# Side-chain swaps in a minibinder against the KCNU1 RCK domain

The target was the RCK N-terminal domain of human potassium channel subfamily U member 1 (KCNU1). The site was a largely helical surface with a hydrophobic centre and polar and charged margins.

Target sequence: KKFIVVCGNITVDSVTAFLRNFLRDKSGEINTEIVFLGETPPSLELETIFKCYLAYTTFISGSAMKWEDLRRVAVESAEACLIIANPLCSDSHAEDISNIMRVLSIKNYDSTTRIIIQILQSHNKVYLPKIPSWNWDTGDNII

Starting minibinder, 85 residues: SREEGYRIFVRARRLAERYNDEQAAAAGPNEEGRPVWPPLSDDPEIRREFEELLADVERLAREHPDSESWQRAARDLRIFLEQYR

Predicted structure:
């Protein structure tokens, strides 16, 4: 039973975009579940989306900044952990700082976890190849 | 302020790189995935630099009370430091 964890900016827009890309690239393979780790309760619209994809999705309330929540989603057993940025944020550098801290938190919890992070400022993306365990091949695919 | 946000990000990036290098060296060739419950590395300079980074991010959050991004960055960094120090 394979799964991935998706955290960061969990909204109707980000979840919809993720699922569209995820399902498009998984020709014939729909045996991977998605665990969304969100810091706020999902809106009614977002709950409806999760119900539509109930066979593939689970929502867990929590933060990737907290080791207890990473343990609750068993991030060490996930195929990958994706961190989604908020493109409508009030300051992209602040958003990128928050998401880099999530990378540190996850790597402190389990250094072997493959992390895919969305970075809003293109010059900030240069940093990511220097984080141990970073895998370049999917880092910019989600937008 | 946009320039200041960028400079603070650069400091966060460099500090994160140094922190990761120390954690990797402490783990050695062992790549066992295990939770990190202990404080940050024993390097007091790294701890001090994270605290200074937090102070600057908190200052920007106060200077931009309408910016949810800076409020969130300050909260996230504080949570990280309280767990991993």
């Amino acid at each position: 039973k394979k799964f991935i964890v998706v955290c960061g900016n969990i909204t109707v827009d980000s979840v919809t975009a993720f699922l569209r890309n995820f399902l498009r690239d998984k020709s014939g393979e729909i045996n991977t579940e998605i665990v969304f780790l969100g810091e706020t309760p999902p809106s009614l619209e977002l709950e409806t989306i999760f119900k539509c994809y109930l066979a593939y999705t689970t929502f867990i309330s929590g933060s990737a900044m907290k080791w207890e929540d990473l343990r609750r989603v068993a991030v060490e057993s996930a195929e990958a952990c994706l961190i989604i940025a908020n493109p409508l944020c009030s300051d992209s550098h602040a958003e990128d700082i928050s998401n880099i801290m999530r990378v540190l938190s996850i790597k402190n919890y389990d250094s072997t976890t493959r992390i895919i992070i969305q970075i809003l400022q293109s010059h900030n993306k240069v940093y990511l190849p220097k984080i141990p365990s970073w895998n370049w091949d999917t880092g910019d695919n989600i937008i | 302020s946009r320039e200041e946000g960028y400079r603070i990000f650069v400091r966060a990036r460099r500090l994160a790189e140094r922190y990761n290098d120390e954690q990797a060296a402490a783990a050695g060739p062992n790549e066992e995935g295990r939770p990190v419950w202990p404080p940050l590395s024993d390097d007091p300079e790294i701890r001090r630099e994270f605290e200074e980074l937090l102070a600057d991010v908190e200052r920007l959050a106060r200077e931009h009370p309408d910016s949810e991004s800076w409020q969130r960055a300050a909260r996230d960094l504080r949570i990280f430091l309280e767990q991993y120090r």

The binder's first and third helices covered target Ile97, Ile100, Met101 and Leu104. All structures and effects on binding were a prediction model's estimates, presumably reasonable but never measured. Each step made two swaps in the working design, the best design up to that point, and was compared with it.

## Step 1: Asn20Phe/Glu68Ala

Binder Asn20, in the first helix, touched target Pro132, while binder Glu68, in the third, hydrogen-bonded through its backbone to target Ser90. The pair was predicted to be harmless, but brought no gain and was not kept. Phe20 added contacts with target Leu104, Lys107 and Ile131. Ala68 retained the backbone bond, which needed no particular side chain.

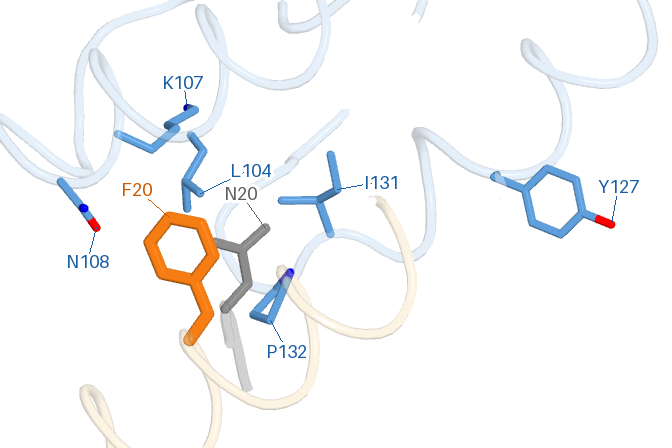
Asn20Phe, with the old side chain in gray, the new in orange, and target Leu104, Lys107, Ile131, Pro132 and neighbours in blue. Throughout, dashed lines are the polar contacts of just the one model drawn; the text counts only contacts that most of the models share.

## Step 2: Asn20His/Pro35Arg

Binder Asn20 lay against target Pro132, and binder Pro35, in a strand, grazed target Asn108 and Tyr109. The variant ranked higher and became the working design. His20 had no stable partner and Arg35 made only the same glancing contacts, so the contacts did not explain the gain.

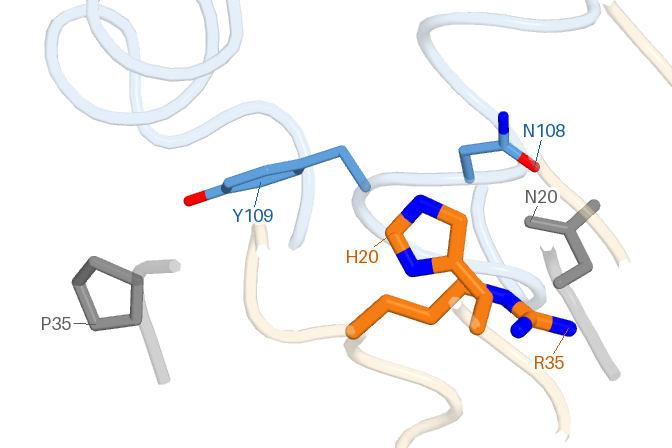
Asn20His/Pro35Arg with target Asn108 and Tyr109, the old binder overlaid on the new pose.

## Step 3: Glu17Trp/Phe80Leu

Glu17, in the binder's first helix, scarcely reached target Pro132; Phe80, in its third, rested on target Met101 and Leu104. The ranking hardly moved, and the swaps were dropped. Trp17 spread over a hydrophobic patch including target Ile100, Leu104 and Ile131, while Leu80 met target Met65, Met101 and Ser105. A gain at one position may have offset a loss at the other.

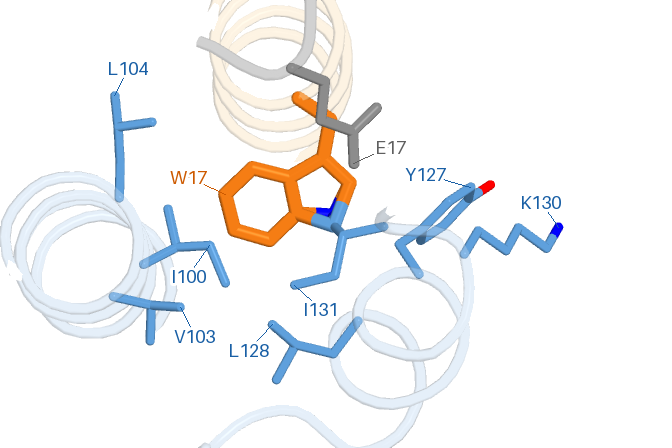
Glu17Trp with target Ile100, Val103, Leu104, Leu128 and Ile131, the old binder overlaid on the new pose.

## Step 4: Phe9Trp/Glu17Trp

In the binder's first helix, Phe9 contacted target Ile100 and Tyr127, and Glu17 brushed target Pro132. These swaps were predicted to destabilize the complex and were discarded. The binder shifted, with Trp9 reaching target His93 and Ile97 and Trp17 hydrogen-bonding to the backbone of target Tyr127. Two bulky rings may not have fitted the earlier pose.

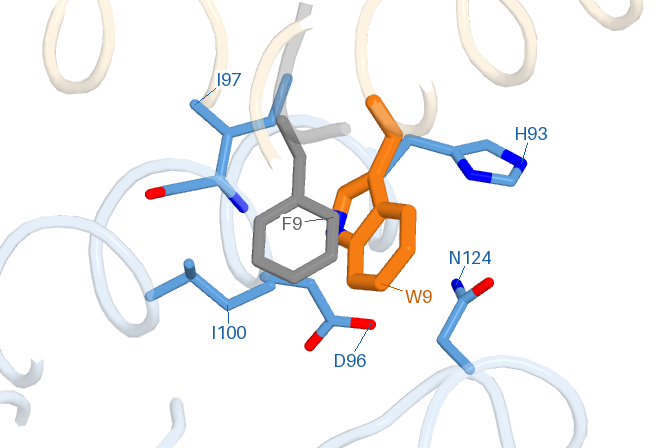
Phe9Trp with target His93, Asp96, Ile97, Ile100 and Asn124, the old binder overlaid on the new pose.

## Step 5: Arg2Leu/Trp37Tyr

Arg2, near the binder's N-terminus, skimmed target His93, and its loop residue Trp37 leaned on target Asn108. This variant ranked far lower and was dropped. In a shifted pose, Leu2 met target Ile97, while Tyr37 made only marginal contacts. A looser loop or a new hydrophobic contact at the terminus could have displaced the binder.

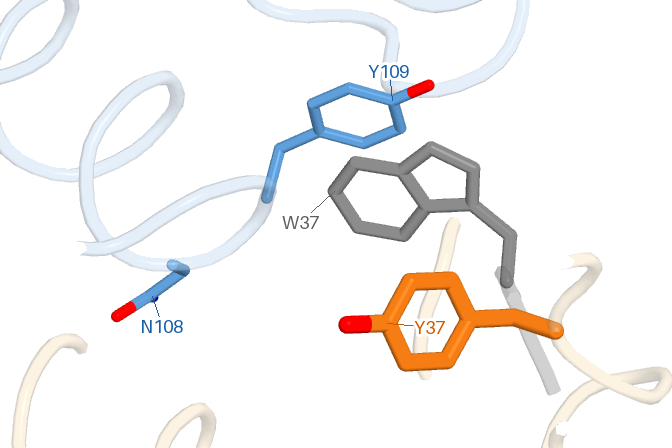
Trp37Tyr with target Asn108 and Tyr109, the old binder overlaid on the new pose.

## Step 6: Tyr6His/Asp76Tyr

Tyr6, in the binder's first helix, touched target Tyr127. Asp76, in its third, contacted target Met65 and Ser98 and formed a salt bridge with Arg102, but sat near the target's negatively charged Glu39. The pair was predicted to stabilize the complex and was carried forward.

His6 touched target His93 and hydrogen-bonded to His123. Tyr76 hydrogen-bonded to both target Glu39 and Arg102, and lay against Met65, Ser98 and Met101. The neutral ring plausibly relieved charge repulsion while adding packing, although neither swap was tested alone.

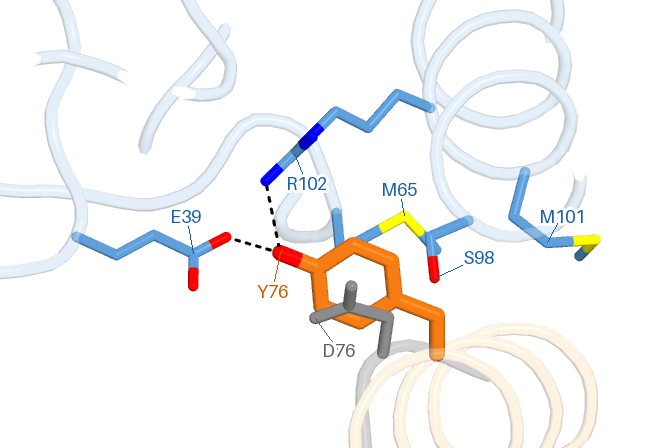
Asp76Tyr with target Glu39, Met65, Ser98, Met101 and Arg102.

## Step 7: Glu17Ile/Tyr76Asp

Binder Glu17 touched target Lys130, and binder Tyr76 bridged target Glu39 and Arg102. The result ranked lower, leaving the working design unchanged. Ile17 found no lasting partner. Asp76 regained its salt bridge, which probably did not make up for the lost ring and renewed repulsion from target Glu39.

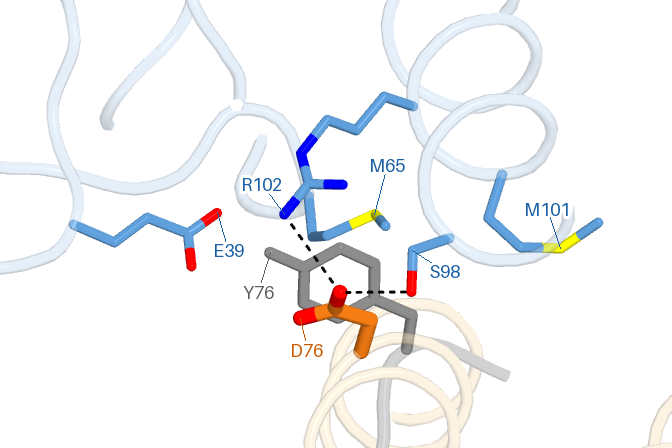
Tyr76Asp with target Glu39, Met65, Ser98, Met101 and Arg102.

## Step 8: Glu68Ala/Tyr76Asp

The backbone of binder Glu68 bonded to target Ser90, while the ring of binder Tyr76 covered target Met65 and Met101. The combination was predicted to be very harmful and was rejected. Ala68 kept its bond, but Asp76 again faced target Glu39, and binder Tyr19 lost its hydrogen bond to target Asn108. Position 76 seemed the likelier cause.

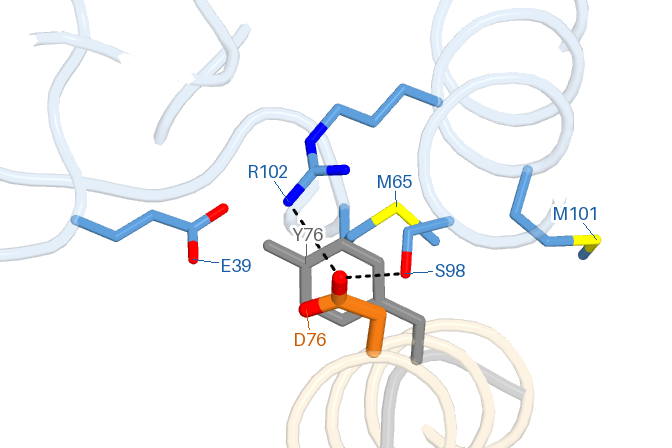
Tyr76Asp beside target Glu39, Met65, Ser98, Met101 and Arg102.

## Step 9: Tyr19Gln/Tyr76Asp

Tyr19, in the binder's first helix, rested on target Leu104 and hydrogen-bonded to Asn108; binder Tyr76 linked target Glu39 and Arg102. Replacing both gave a design that ranked far lower and was not retained. Gln19 only grazed target Asn108, and Asp76 returned beside target Glu39. Losing aromatic packing on two helices may have compounded the cost.

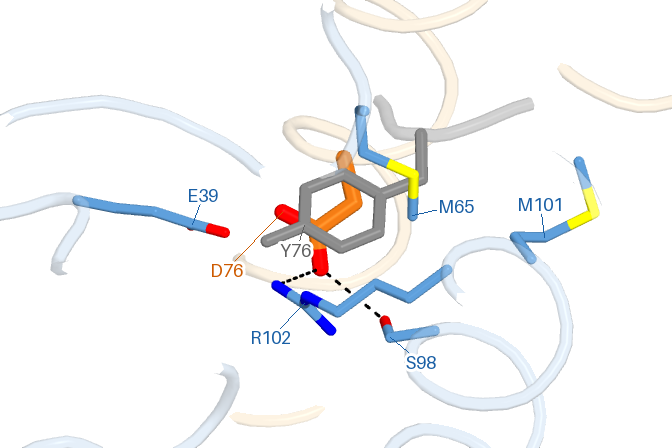
Tyr76Asp among target Glu39, Met65, Ser98, Met101 and Arg102.

## Step 10: Arg2Leu/Tyr76Met

Binder Arg2 lightly touched target His93, and binder Tyr76 supplied packing and hydrogen bonds around target Arg102. The swaps were predicted to destabilize the complex greatly and were dropped. Leu2 engaged target His93. Met76 touched target Met65, Ser98 and Arg102 but made neither hydrogen bond, suggesting that a neutral side chain alone was insufficient, though Leu2 may also have contributed.

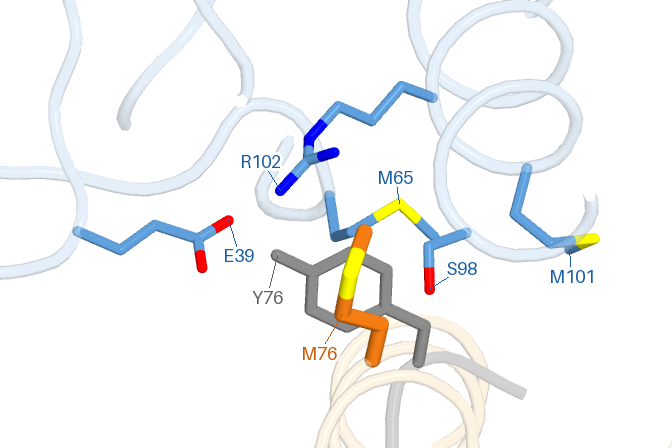
Tyr76Met with target Glu39, Met65, Ser98, Met101 and Arg102.

## Step 11: Arg13Lys/Leu77Arg

Arg13, in the binder's first helix, hydrogen-bonded to the backbone of target Tyr127 and touched Ile131. Leu77, in its third, sat on target Met101. The variant ranked lower and was discarded. Lys13 had no consistent contact, Arg77 still met target Met101, and the pose shifted, taking binder Phe9 off target Asp96 and Ile97. Either losing the arginine's bond or placing a charge on a hydrophobic surface could have been responsible.

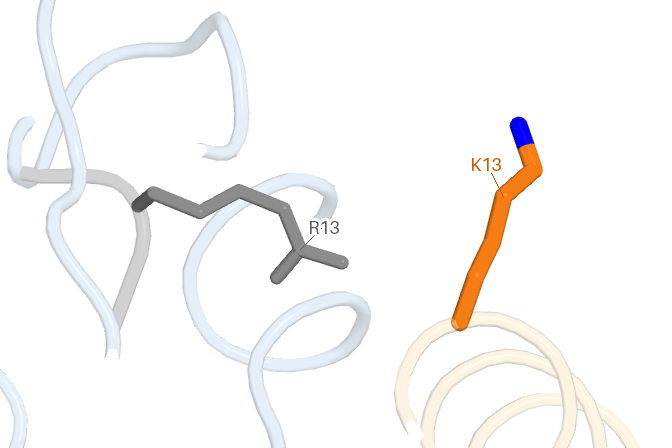
Arg13Lys, the old binder overlaid on the new pose, with no target residue near enough to draw.

## Step 12: His6Tyr/Glu68Ala

Binder His6 touched target His93 and hydrogen-bonded to His123, while binder Glu68 held target Ser90 through its backbone. The pair was predicted to be harmful and was not adopted. Tyr6 hydrogen-bonded to target Tyr127 instead, and Ala68 kept its bond. These local contacts did not explain the decline, although binder Phe50 and Phe80 both lost touch with target Leu104.

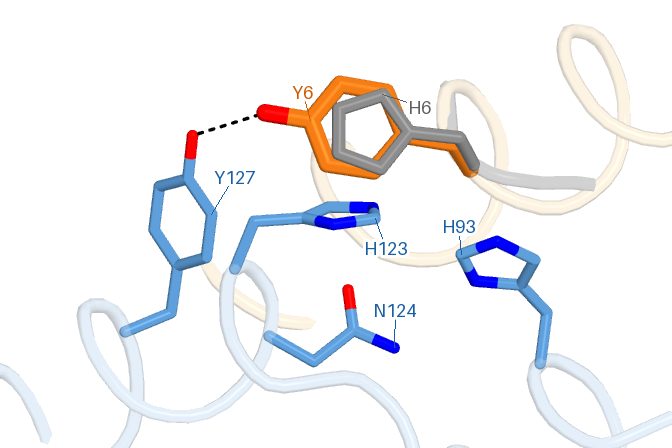
His6Tyr with target His93, His123, Asn124 and Tyr127.

## Step 13: His6Tyr/Trp37Leu

Binder His6 contacted target His93 and His123. Binder Trp37 lay against target Lys107, Asn108 and Ser111, hydrogen-bonding to the backbones of the first two. This variant ranked higher and became the working design.

Tyr6 again bonded to target Tyr127, and Leu37 touched only target Asn108. Nearby, binder Arg35 gained a backbone-to-backbone hydrogen bond with target Ser111, and binder Arg34 reached target Glu76. The smaller leucine may have let this strand settle against the target. Because step 12 shared His6Tyr, the different outcomes pointed to the accompanying swaps.

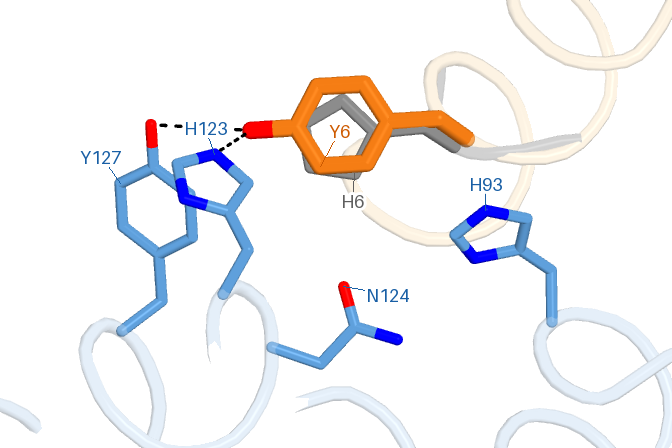
His6Tyr beside target His93, His123, Asn124 and Tyr127.

## Step 14: Arg13Tyr/Tyr84Gln

Binder Arg13 contacted target Ile100, Tyr127 and Leu128. Tyr84, in the binder's terminal loop, bonded to the backbone of target Ser105 and touched Asn108. The swaps were predicted to be roughly neutral and were not kept. Tyr13 hydrogen-bonded to target Ser133 and Trp134, whereas Gln84 scarcely reached target Asn108, so gains and losses may have cancelled.

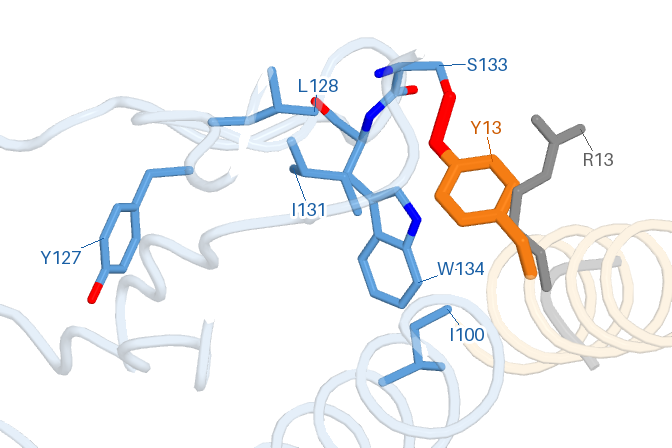
Arg13Tyr with target Ile100, Tyr127, Leu128, Ile131, Ser133 and Trp134.

## Step 15: Arg34Met/Phe50Asn

The binder's strand residue Arg34 touched target Glu76 and bonded to the backbone of Tyr109, close to the target's positively charged Arg71. Phe50, in the binder's second helix, rested on target Leu104. The variant ranked far lower and was rejected. It could not be placed reliably on the target, so its contacts were unknown. Disturbing the strand or replacing a hydrophobic ring with a small polar group may have undermined the interface.

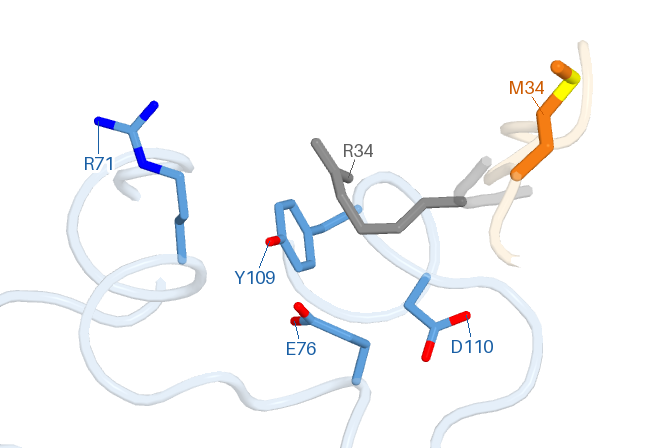
Arg34Met with target Arg71, Glu76, Tyr109 and Asp110.

## Final design: Asn20His/Pro35Arg/Trp37Leu/Asp76Tyr

The design from step 13 was the best overall. It ranked far higher than the start and had a confidently predicted interface. Position 6 had returned to its original tyrosine.

Final sequence: SREEGYRIFVRARRLAERYHDEQAAAAGPNEEGRRVLPPLSDDPEIRREFEELLADVERLAREHPDSESWQRAARYLRIFLEQYR

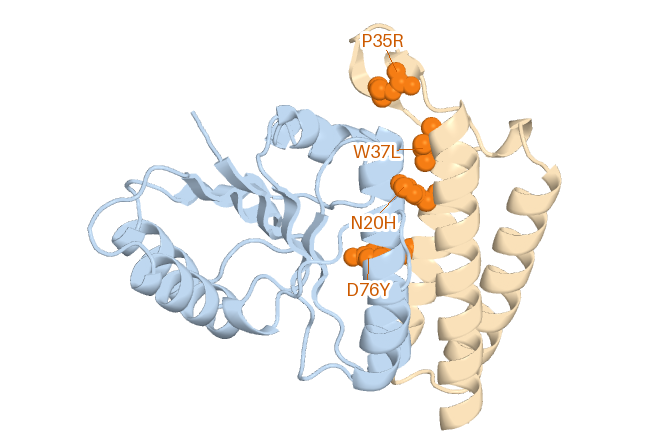
The final complex, with the target in pale blue, the binder in pale orange and side chains differing from the start as orange spheres.

## What the predictions favored

The favored binder covered target Ile97, Ile100, Met101 and Leu104 with hydrophobic side chains, notably its own Phe9, Phe50, Trp70, Leu77 and Phe80. Around these, binder Tyr6 and Arg13 hydrogen-bonded to target Tyr127, and binder Tyr19 and Tyr84 to target Asn108 and Ser105, respectively. Binder residues 67 to 70 held the target's Ser90–Asp91 loop.

The clearest preference, though always seen in paired swaps, was for tyrosine at binder position 76, where a neutral ring could pack against target Met65 and Met101 while its hydroxyl bridged Glu39 and Arg102. The predictions also favored leucine at binder position 37 in combination with Tyr6, with the adjacent strand bonded to target Tyr109 and Ser111. Extra hydrophobic contacts from binder positions 17 and 20 brought no net gain in the pairs tried.

The changes to avoid in the binder, each judged only as part of a pair, were aspartate or methionine at 76, tryptophans at both 9 and 17, leucine at 2 with tyrosine at 37, and polar or charged replacements for Tyr19, Phe50 or Leu77.